Client: The target is a DUF2249 domain-containing protein from Actinomycetes, possibly just one domain of it: MNLPLVDASKGPSIPTLNASEIPHAVRHGAIHGALGTLNVGESMILIAPHDPLPLLKEVDQREESFTREYLKKEPKEVHIKFTRTA

The starting binder is a nanobody, numbered sequentially along its chain: QVQLQESGGGLVQAGGSLRLSCAASGRTGSPIAMAWFRQTPGKEREFVAAIRIRTGRPLYADSVKGRLTISRGNAKNTVSLQMNVLKPDDTAVYYCAAIIRERDGKQTYWGQGTQVTVSS

The predicted pose of the binder on its target:
């Protein structure tokens, strides 16, 4: 186990958002807000309790383009890294 | 469905050059964008460069500006990454990605990767 706490706030770590920690009523809005902060070439990770297909359809409607990399895709836990490419 | 094939990796001396290529085949349509990422063991994939296919507009990670050039290839749905003045730190598996519009939305496809090794 590595404990690099000194880098937690300032290091090259990728911002990570856990959907299950966001109240359902504002969940999609919060996730869209986070995506909107990304400059081109920047990434964020979304953790969700399942593959978030409705959210992904909404992301497809955005003007930005994102690659999607599934870092984990299990029945009860999905991690998706979004990288803005345009 | 959609397959991406990278080529052009290999072993090169520091200061040398390589040209990577990636071709998307299958039901690709006109890809929105294609990109290069790289990965060293134990680390997350790192963005390197992307290009919008319709316009040819490139984007680069700060770490590679001035040394690496992404461009559209001569064949449809092909991109290349010209890599100049290579450093040992550029050693990685290089992955191609494509963002493709499909009937059910946008999908990202990944290649299997090509190894680039830069010896000192």
């Amino acid at each position: 186990m590595n404990l690099p706490l000194v880098d937690a706030s300032k290091g090259p770590s990728i911002p990570t958002l856990n959907a299950s920690e966001i109240p359902h009523a504002v969940r999609h809005g919060a996730i869209h807000g986070a995506l909107g902060t990304l400059n081109v070439g920047e990434s964020m990770i979304l953790i969700a309790p399942h593959d978030p297909l409705p959210l992904l359809k909404e992301v497809d409607q955005r003007e930005e383009s994102f690659t999607r990399e599934y870092l984990k895709k299990e029945p009860k836990e999905v991690h998706i890294k979004f990288t803005r490419t345009a | 469905q959609v397959q991406l094939q990278e080529s052009g990796g290999g072993l090169v001396q520091a200061g040398g050059s390589l040209r990577l290529s990636c071709a998307a085949s299958g039901r690709t349509g006109s890809p929105i964008a294609m990109a290069w990422f790289r990965q060293t063991p134990g680390k997350e994939r790192e963005f390197v460069a992307a290009i919008r296919i319709r316009t040819g507009r490139p984007l680069y990670a700060d770490s590679v500006k001035g040394r690496l050039t992404i461009s559209r290839g001569n064949a449809k749905n092909t991109v290349s990454l010209q890599m100049n003045v290579l450093k040992p730190d550029d050693t990685a598996v290089y992955y191609c990605a494509a963002i493709i519009r499909e009937r059910d939305g946008k999908q990202t496809y990944w290649g299997q990767g090509t190894q680039v090794t830069v010896s000192s």

Consultant: All structures and binding outcomes here are computed rather than measured.

Client: The first step is T108Y in the binder's CDR3. T108 rests against target T67 and R68 and hydrogen-bonds to the R68 backbone. Does the substitution hurt binding?

Consultant: Yes, predicted binding falls sharply, and no reliable complex emerges. Tyrosine is probably too bulky here, and its hydroxyl lies too far out to replace threonine's. The starting design remains the current lead.

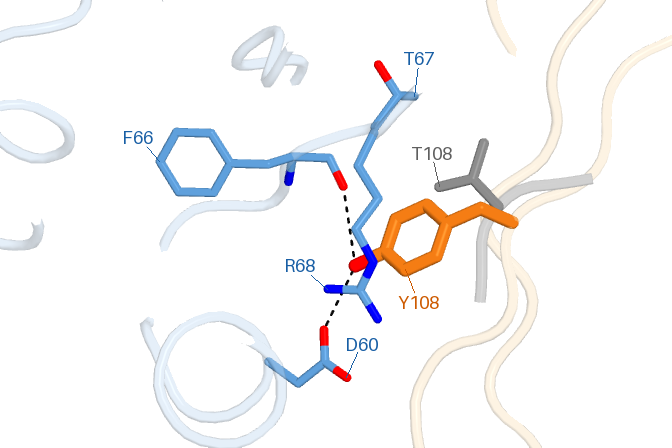
T108Y beside target D60, F66, T67 and R68, with the old side chain gray, the new one orange and target residues blue. Throughout, dashed lines are the polar contacts of just the one model drawn; the text counts only contacts that most of the models share.

Client: K106, also in CDR3, lies against target D60, hydrogen-bonds to its backbone, and uses its own backbone to bond with D60 and R68. Is complex formation favored or disfavored by K106W?

Consultant: Strongly disfavored in the prediction, with no dependable pose. A large, rigid ring may prevent the close approach that those backbone bonds need.

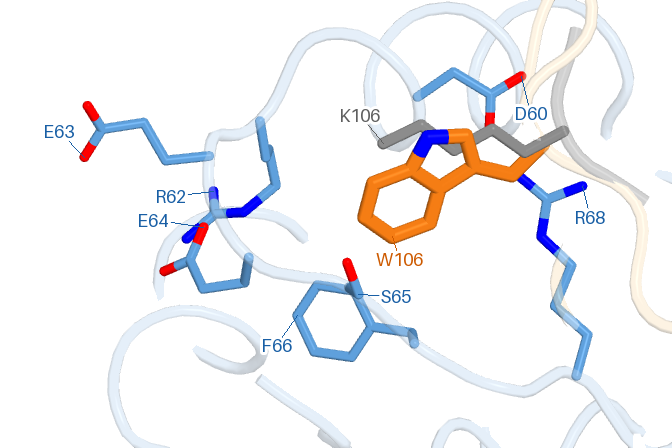
K106W laid onto the earlier pose, near target D60, E64, S65 and R68.

Client: I99 in CDR3 sits against target S65, F66 and T67. What's the binding outcome of I99V?

Consultant: No meaningful shift is predicted. The shorter valine keeps only T67, which suggests that reaching S65 and F66 adds little. The current lead keeps isoleucine.

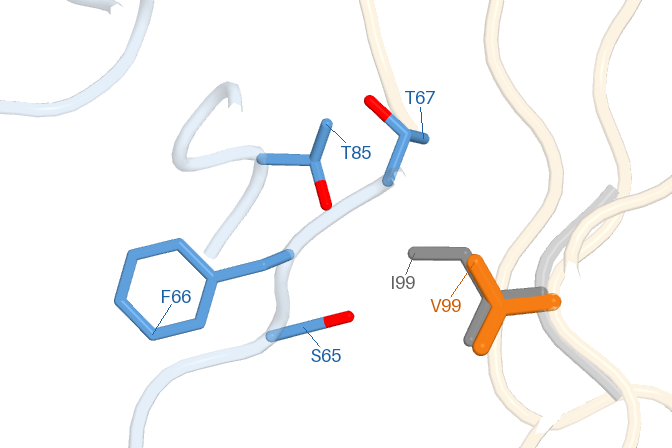
I99V with target S65, F66, T67 and T85.

Client: I'm thinking about L59I in CDR2, where the leucine touches target V40 and A86. Worth it?

Consultant: Probably, yes. A gain in binding is predicted, and this becomes the current lead. Isoleucine holds V40 but loses A86, so extra contact is not the explanation. Branching nearer the backbone may suit this hydrophobic spot better.

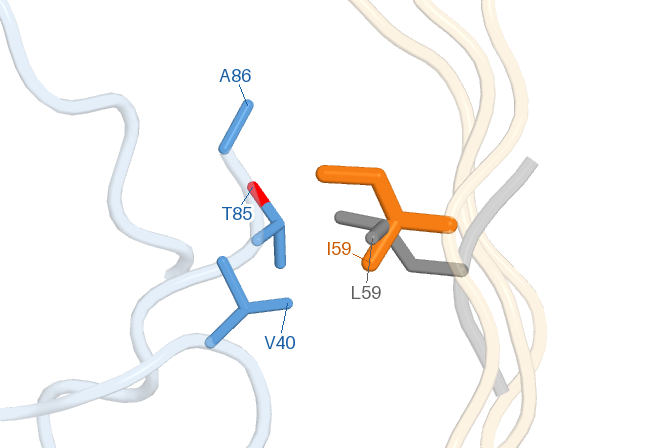
L59I with target V40, T85 and A86.

Client: Q107 in CDR3 makes no lasting contact with the target. Does Q107Y hurt binding?

Consultant: Yes, heavily, according to the prediction, which finds no convincing docked arrangement. Lost contacts cannot explain that. Position 107 lies between binder residues that bond to the target, so a ring there may disturb their alignment.

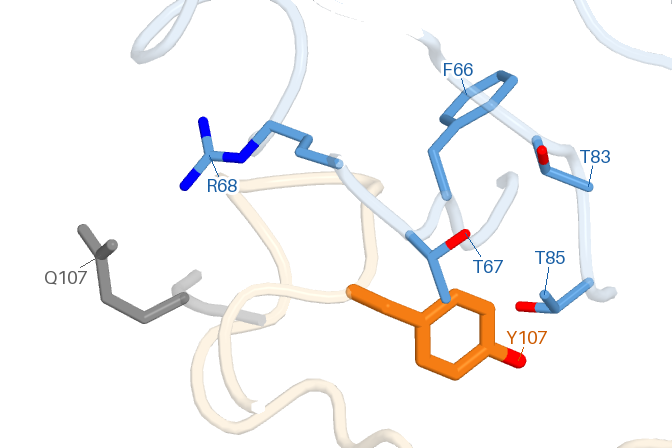
Q107Y laid onto the earlier pose, near target F66, T67, R68, T83 and T85.

Client: Back to the binder's K106, with its packing on target D60 and its hydrogen bonds to D60 and R68. Does K106R favor or disfavor the complex?

Consultant: It is predicted to favor it, and R106 joins I59 in the current lead. Arginine keeps the backbone bonds and the packing, though lysine's additional bond to the D60 backbone is absent. A long, flexible, polar side chain seems to fit, but the contacts don't explain the gain.

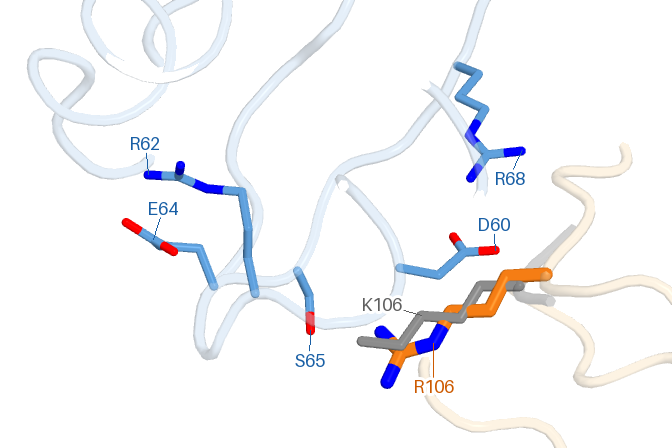
K106R with target D60, R62, E64, S65 and R68.

Client: R106 now leans on target D60 and bonds through its backbone to D60 and R68. What's the outcome of R106N?

Consultant: Predicted binding stays about level. Asparagine preserves those interactions and adds a hydrogen bond to D60. Positive charge therefore looks dispensable, even beside an aspartate. The current lead retains arginine.

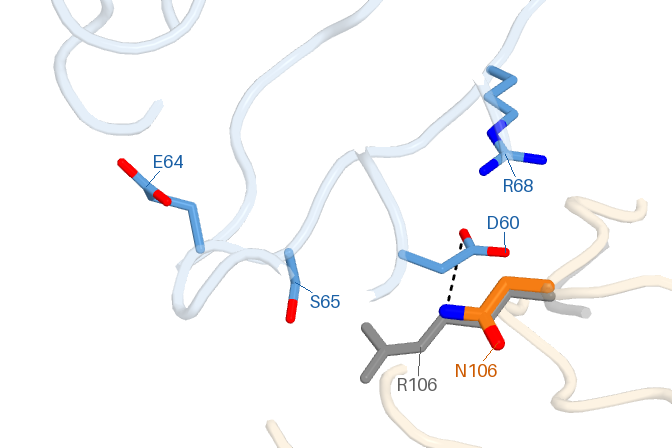
R106N with target D60, E64, S65 and R68.

Client: The next step pairs D104P with T108S in CDR3. D104 only grazes target K57, while T108 packs against target T67 and R68 and bonds to the R68 backbone. Worth it?

Consultant: Probably not; binding is predicted to fall steeply, with no trustworthy pose. Proline restricts the loop's backbone, and serine lacks threonine's methyl group for packing. Either could matter, and this step cannot separate them.

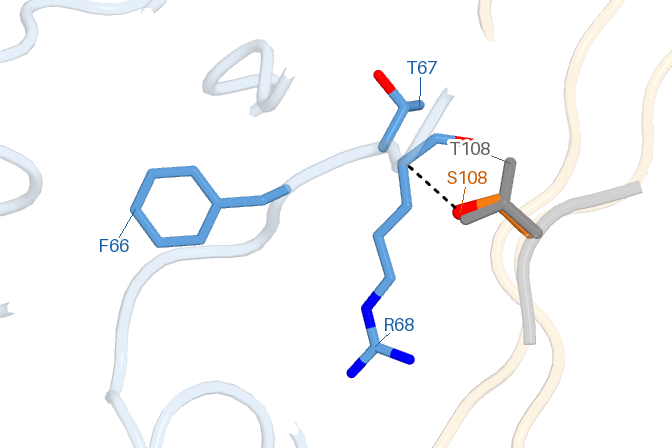
T108S, from the paired substitution, with target F66, T67 and R68.

Client: G105 in CDR3 just brushes target D60. Does G105K hurt binding?

Consultant: Yes, a large loss is predicted. Lysine also just brushes D60, forming no salt bridge despite the opposite charges. Glycine can adopt backbone angles that other residues resist, and the loop may need that freedom to position residue 106.

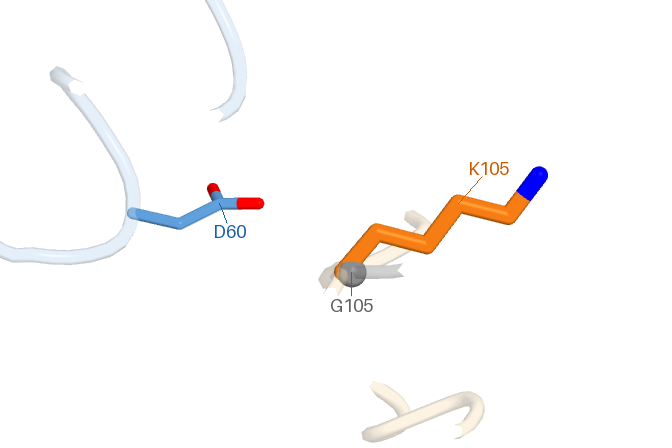
G105K beside target D60.

Client: Is complex formation favored or disfavored by R106T, replacing the arginine that packs on target D60 and makes backbone bonds to D60 and R68?

Consultant: Markedly disfavored, and the predicted complex is no longer reliable. Since the neutral, short asparagine is tolerated, neither charge nor length is a likely cause. Threonine branches right next to the backbone, which may interfere with those bonds.

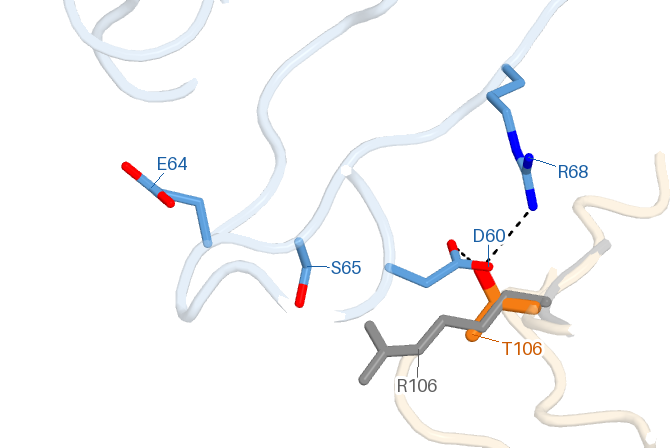
R106T with target D60, E64, S65 and R68.

Client: What's the binding outcome of I59T with T108Q? I59 touches target V40, and T108 has its packing on target T67 and R68 and its bond to the R68 backbone.

Consultant: A predicted reduction, although both new residues keep those contacts. Elsewhere, binder R45 loses its salt bridge with target E69, F47 leaves target V40, and E44 trades target I14 for L71. Binder F37 and I99 gain target T85 and S65, respectively. A more polar 59 or a longer 108 may shift the binder's seating, but neither can be singled out.

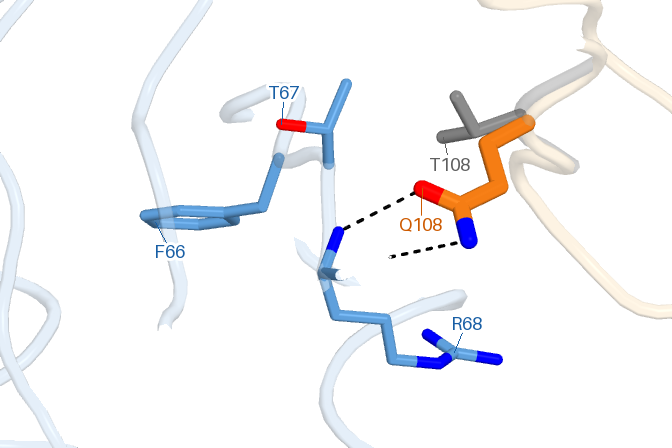
T108Q with target F66, T67 and R68, the old binder laid onto the new pose.

Client: I'm considering A97G at the base of CDR3, where the alanine lightly touches target T67. Worth it?

Consultant: Probably not; weaker binding is expected. Glycine has no stable contact with the target. Removing the methyl may leave a small gap or loosen the strand leading into CDR3, so A97 stays.

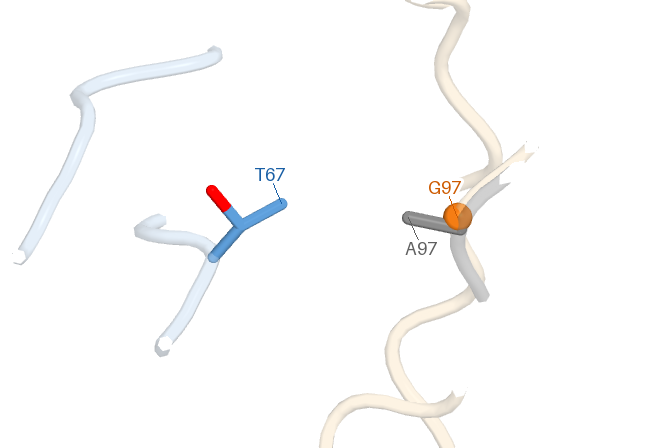
A97G beside target T67.

Client: Does R106F hurt binding? Again, the arginine rests on target D60, with backbone bonds to D60 and R68.

Consultant: Yes, severely in the prediction, and no credible pose is found. As with tryptophan, an aromatic ring seems poorly suited to this polar site. The tolerated lysine, arginine and asparagine all have polar tips and no branch directly beside the backbone.

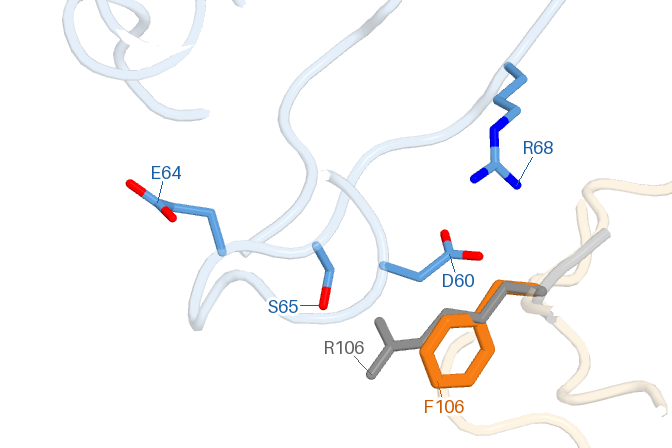
R106F with target D60, E64, S65 and R68.

Client: A33 in CDR1 has no consistent contact with the target. Is complex formation favored or disfavored by A33V?

Consultant: Favored, by prediction, so V33 enters the current lead. Valine just reaches target S65, T85 and A86, and binder I99 picks up target F66. The added bulk plausibly fills spare room and supports the neighboring CDR3.

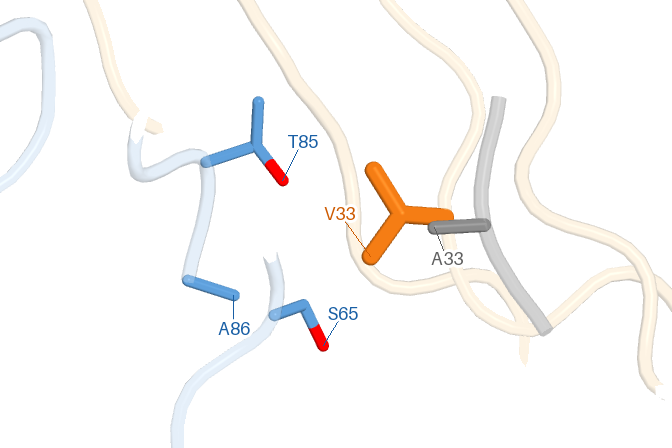
A33V with target S65, T85 and A86.

Client: What's the outcome of T108S alone, given threonine's packing on target T67 and R68 and its bond to the R68 backbone?

Consultant: A reduction in predicted binding. Serine keeps the bond and the R68 packing but loses T67, and new contacts from binder R52 and I59 to target A86 don't compensate. Threonine's methyl therefore seems useful. The drop is milder than with D104P alongside, hinting that proline adds harm, though the current lead differs between those steps.

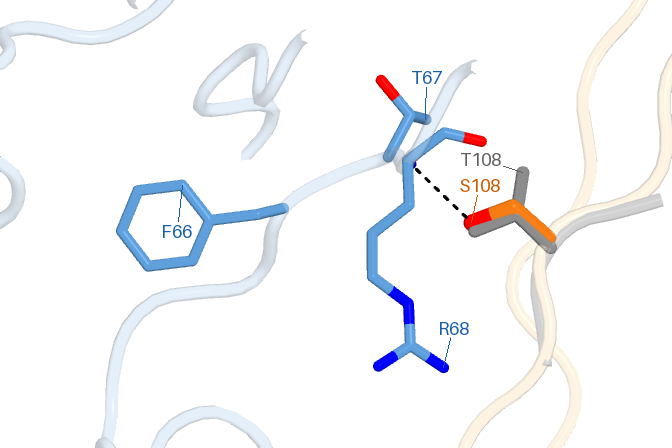
T108S with target F66, T67 and R68.

Client: Now I99T together with T108D. I99 lies along target S65, F66 and T67, and T108 packs on target T67 and R68 while bonding to the R68 backbone. Worth it?

Consultant: Probably not; a major fall in binding is predicted. T99 makes only faint contact with F66 and T67, while D108 retains threonine's contacts. Losing hydrophobic packing at 99 or partly burying a charge at 108 could be costly, and their shares are unknown.

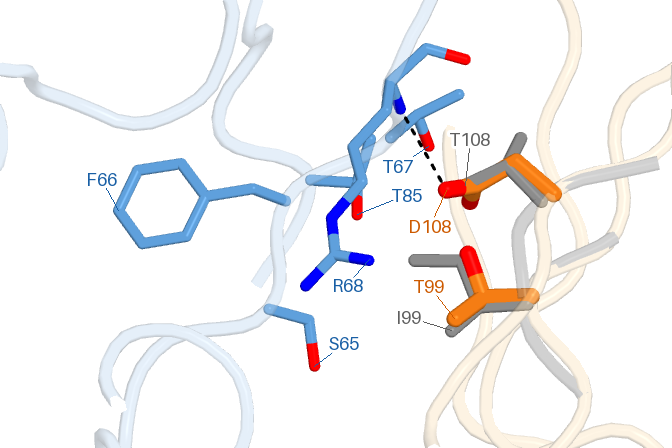
I99T and T108D with target S65, F66, T67, R68 and T85.

Client: T28 in CDR1 and R57 in CDR2 both lack steady contact with the target. Does combining T28I and R57E hurt binding?

Consultant: No, it is predicted to help, and both go into the current lead. Neither new residue engages the target, though binder I59 gains target A86 and binder F47 loses target T83. The contacts leave the gain unexplained. Loop shape or overall charge might contribute, and neither substitution can take the credit alone.

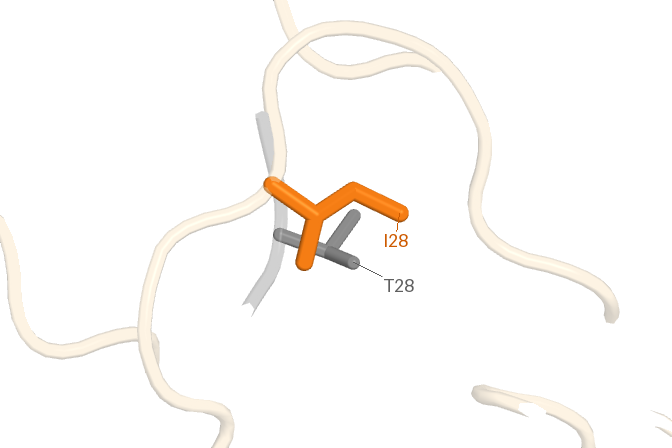
T28I, with no target residue close enough to be drawn.

Client: Is the complex favored or disfavored by I59V with T108L? I59 now touches target V40 and A86, and T108 still has its packing on target T67 and R68 and its bond to the R68 backbone.

Consultant: Strongly disfavored in the prediction. V59 keeps only V40, and L108 still packs, but its side chain cannot hydrogen-bond. Binder I99 also loses target T67, amid shifts at binder E44, F47 and R52. The missing bond is a plausible cause, though the shorter residue at 59 may contribute.

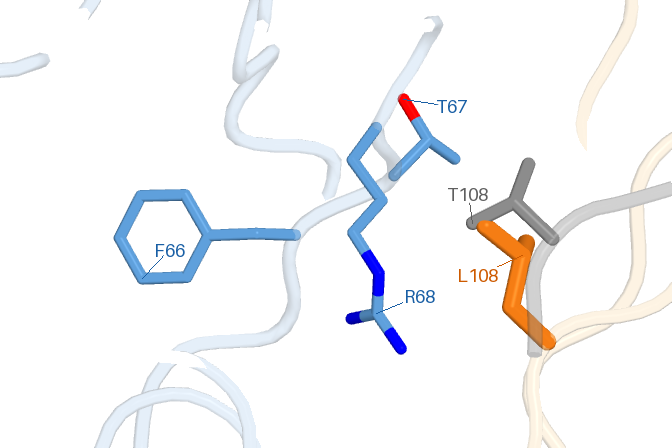
T108L, from the paired substitution, with target F66, T67 and R68.

Client: Which design comes out best overall?

Consultant: The one carrying T28I, A33V, R57E, L59I and K106R. Its predicted binding is far better than the starting design's, and its modelled interface is confident: QVQLQESGGGLVQAGGSLRLSCAASGRIGSPIVMAWFRQTPGKEREFVAAIRIRTGEPIYADSVKGRLTISRGNAKNTVSLQMNVLKPDDTAVYYCAAIIRERDGRQTYWGQGTQVTVSS

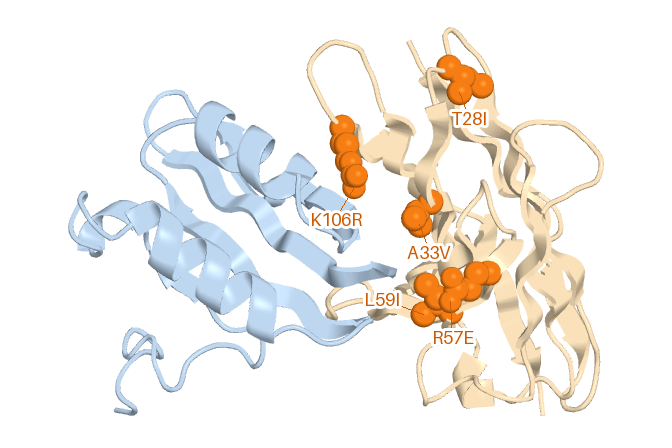
The whole final complex, with the target pale blue, the binder pale orange and the side chains that differ from the start as orange spheres.

Client: So what does this target want from a binder?

Consultant: The predictions favor a CDR3 that hydrogen-bonds along target D60 and the strand around R68. At binder 106, that means arginine or asparagine, with lysine workable. At 108 they favor threonine, which offers a hydroxyl for the R68 backbone and a methyl for T67. Every design replacing it fares worse, though only tyrosine and serine are tried alone.

They also favor modest hydrophobic side chains on the binder: isoleucine at 59 against target V40 and A86, isoleucine or valine at 99 against T67, valine at 33 and alanine at 97. I28 and E57 are supported only as a pair.

The binder's framework carries much of the remaining modelled interface, although no step varies it. F37, F47 and W110, with A50 from CDR2, cover target V40, T67, T83 and T85, and W110 bonds to the R68 backbone. Binder E44 and R45 form salt bridges with target K81 and E69, respectively.

The predictions argue against aromatic rings at binder 106, 107 and 108, threonine at 106, glycine at 97 and lysine in place of G105. Proline at 104 is suspect too. Above all, they favor preserving the shape of CDR3, where even residues with little or no target contact can matter greatly.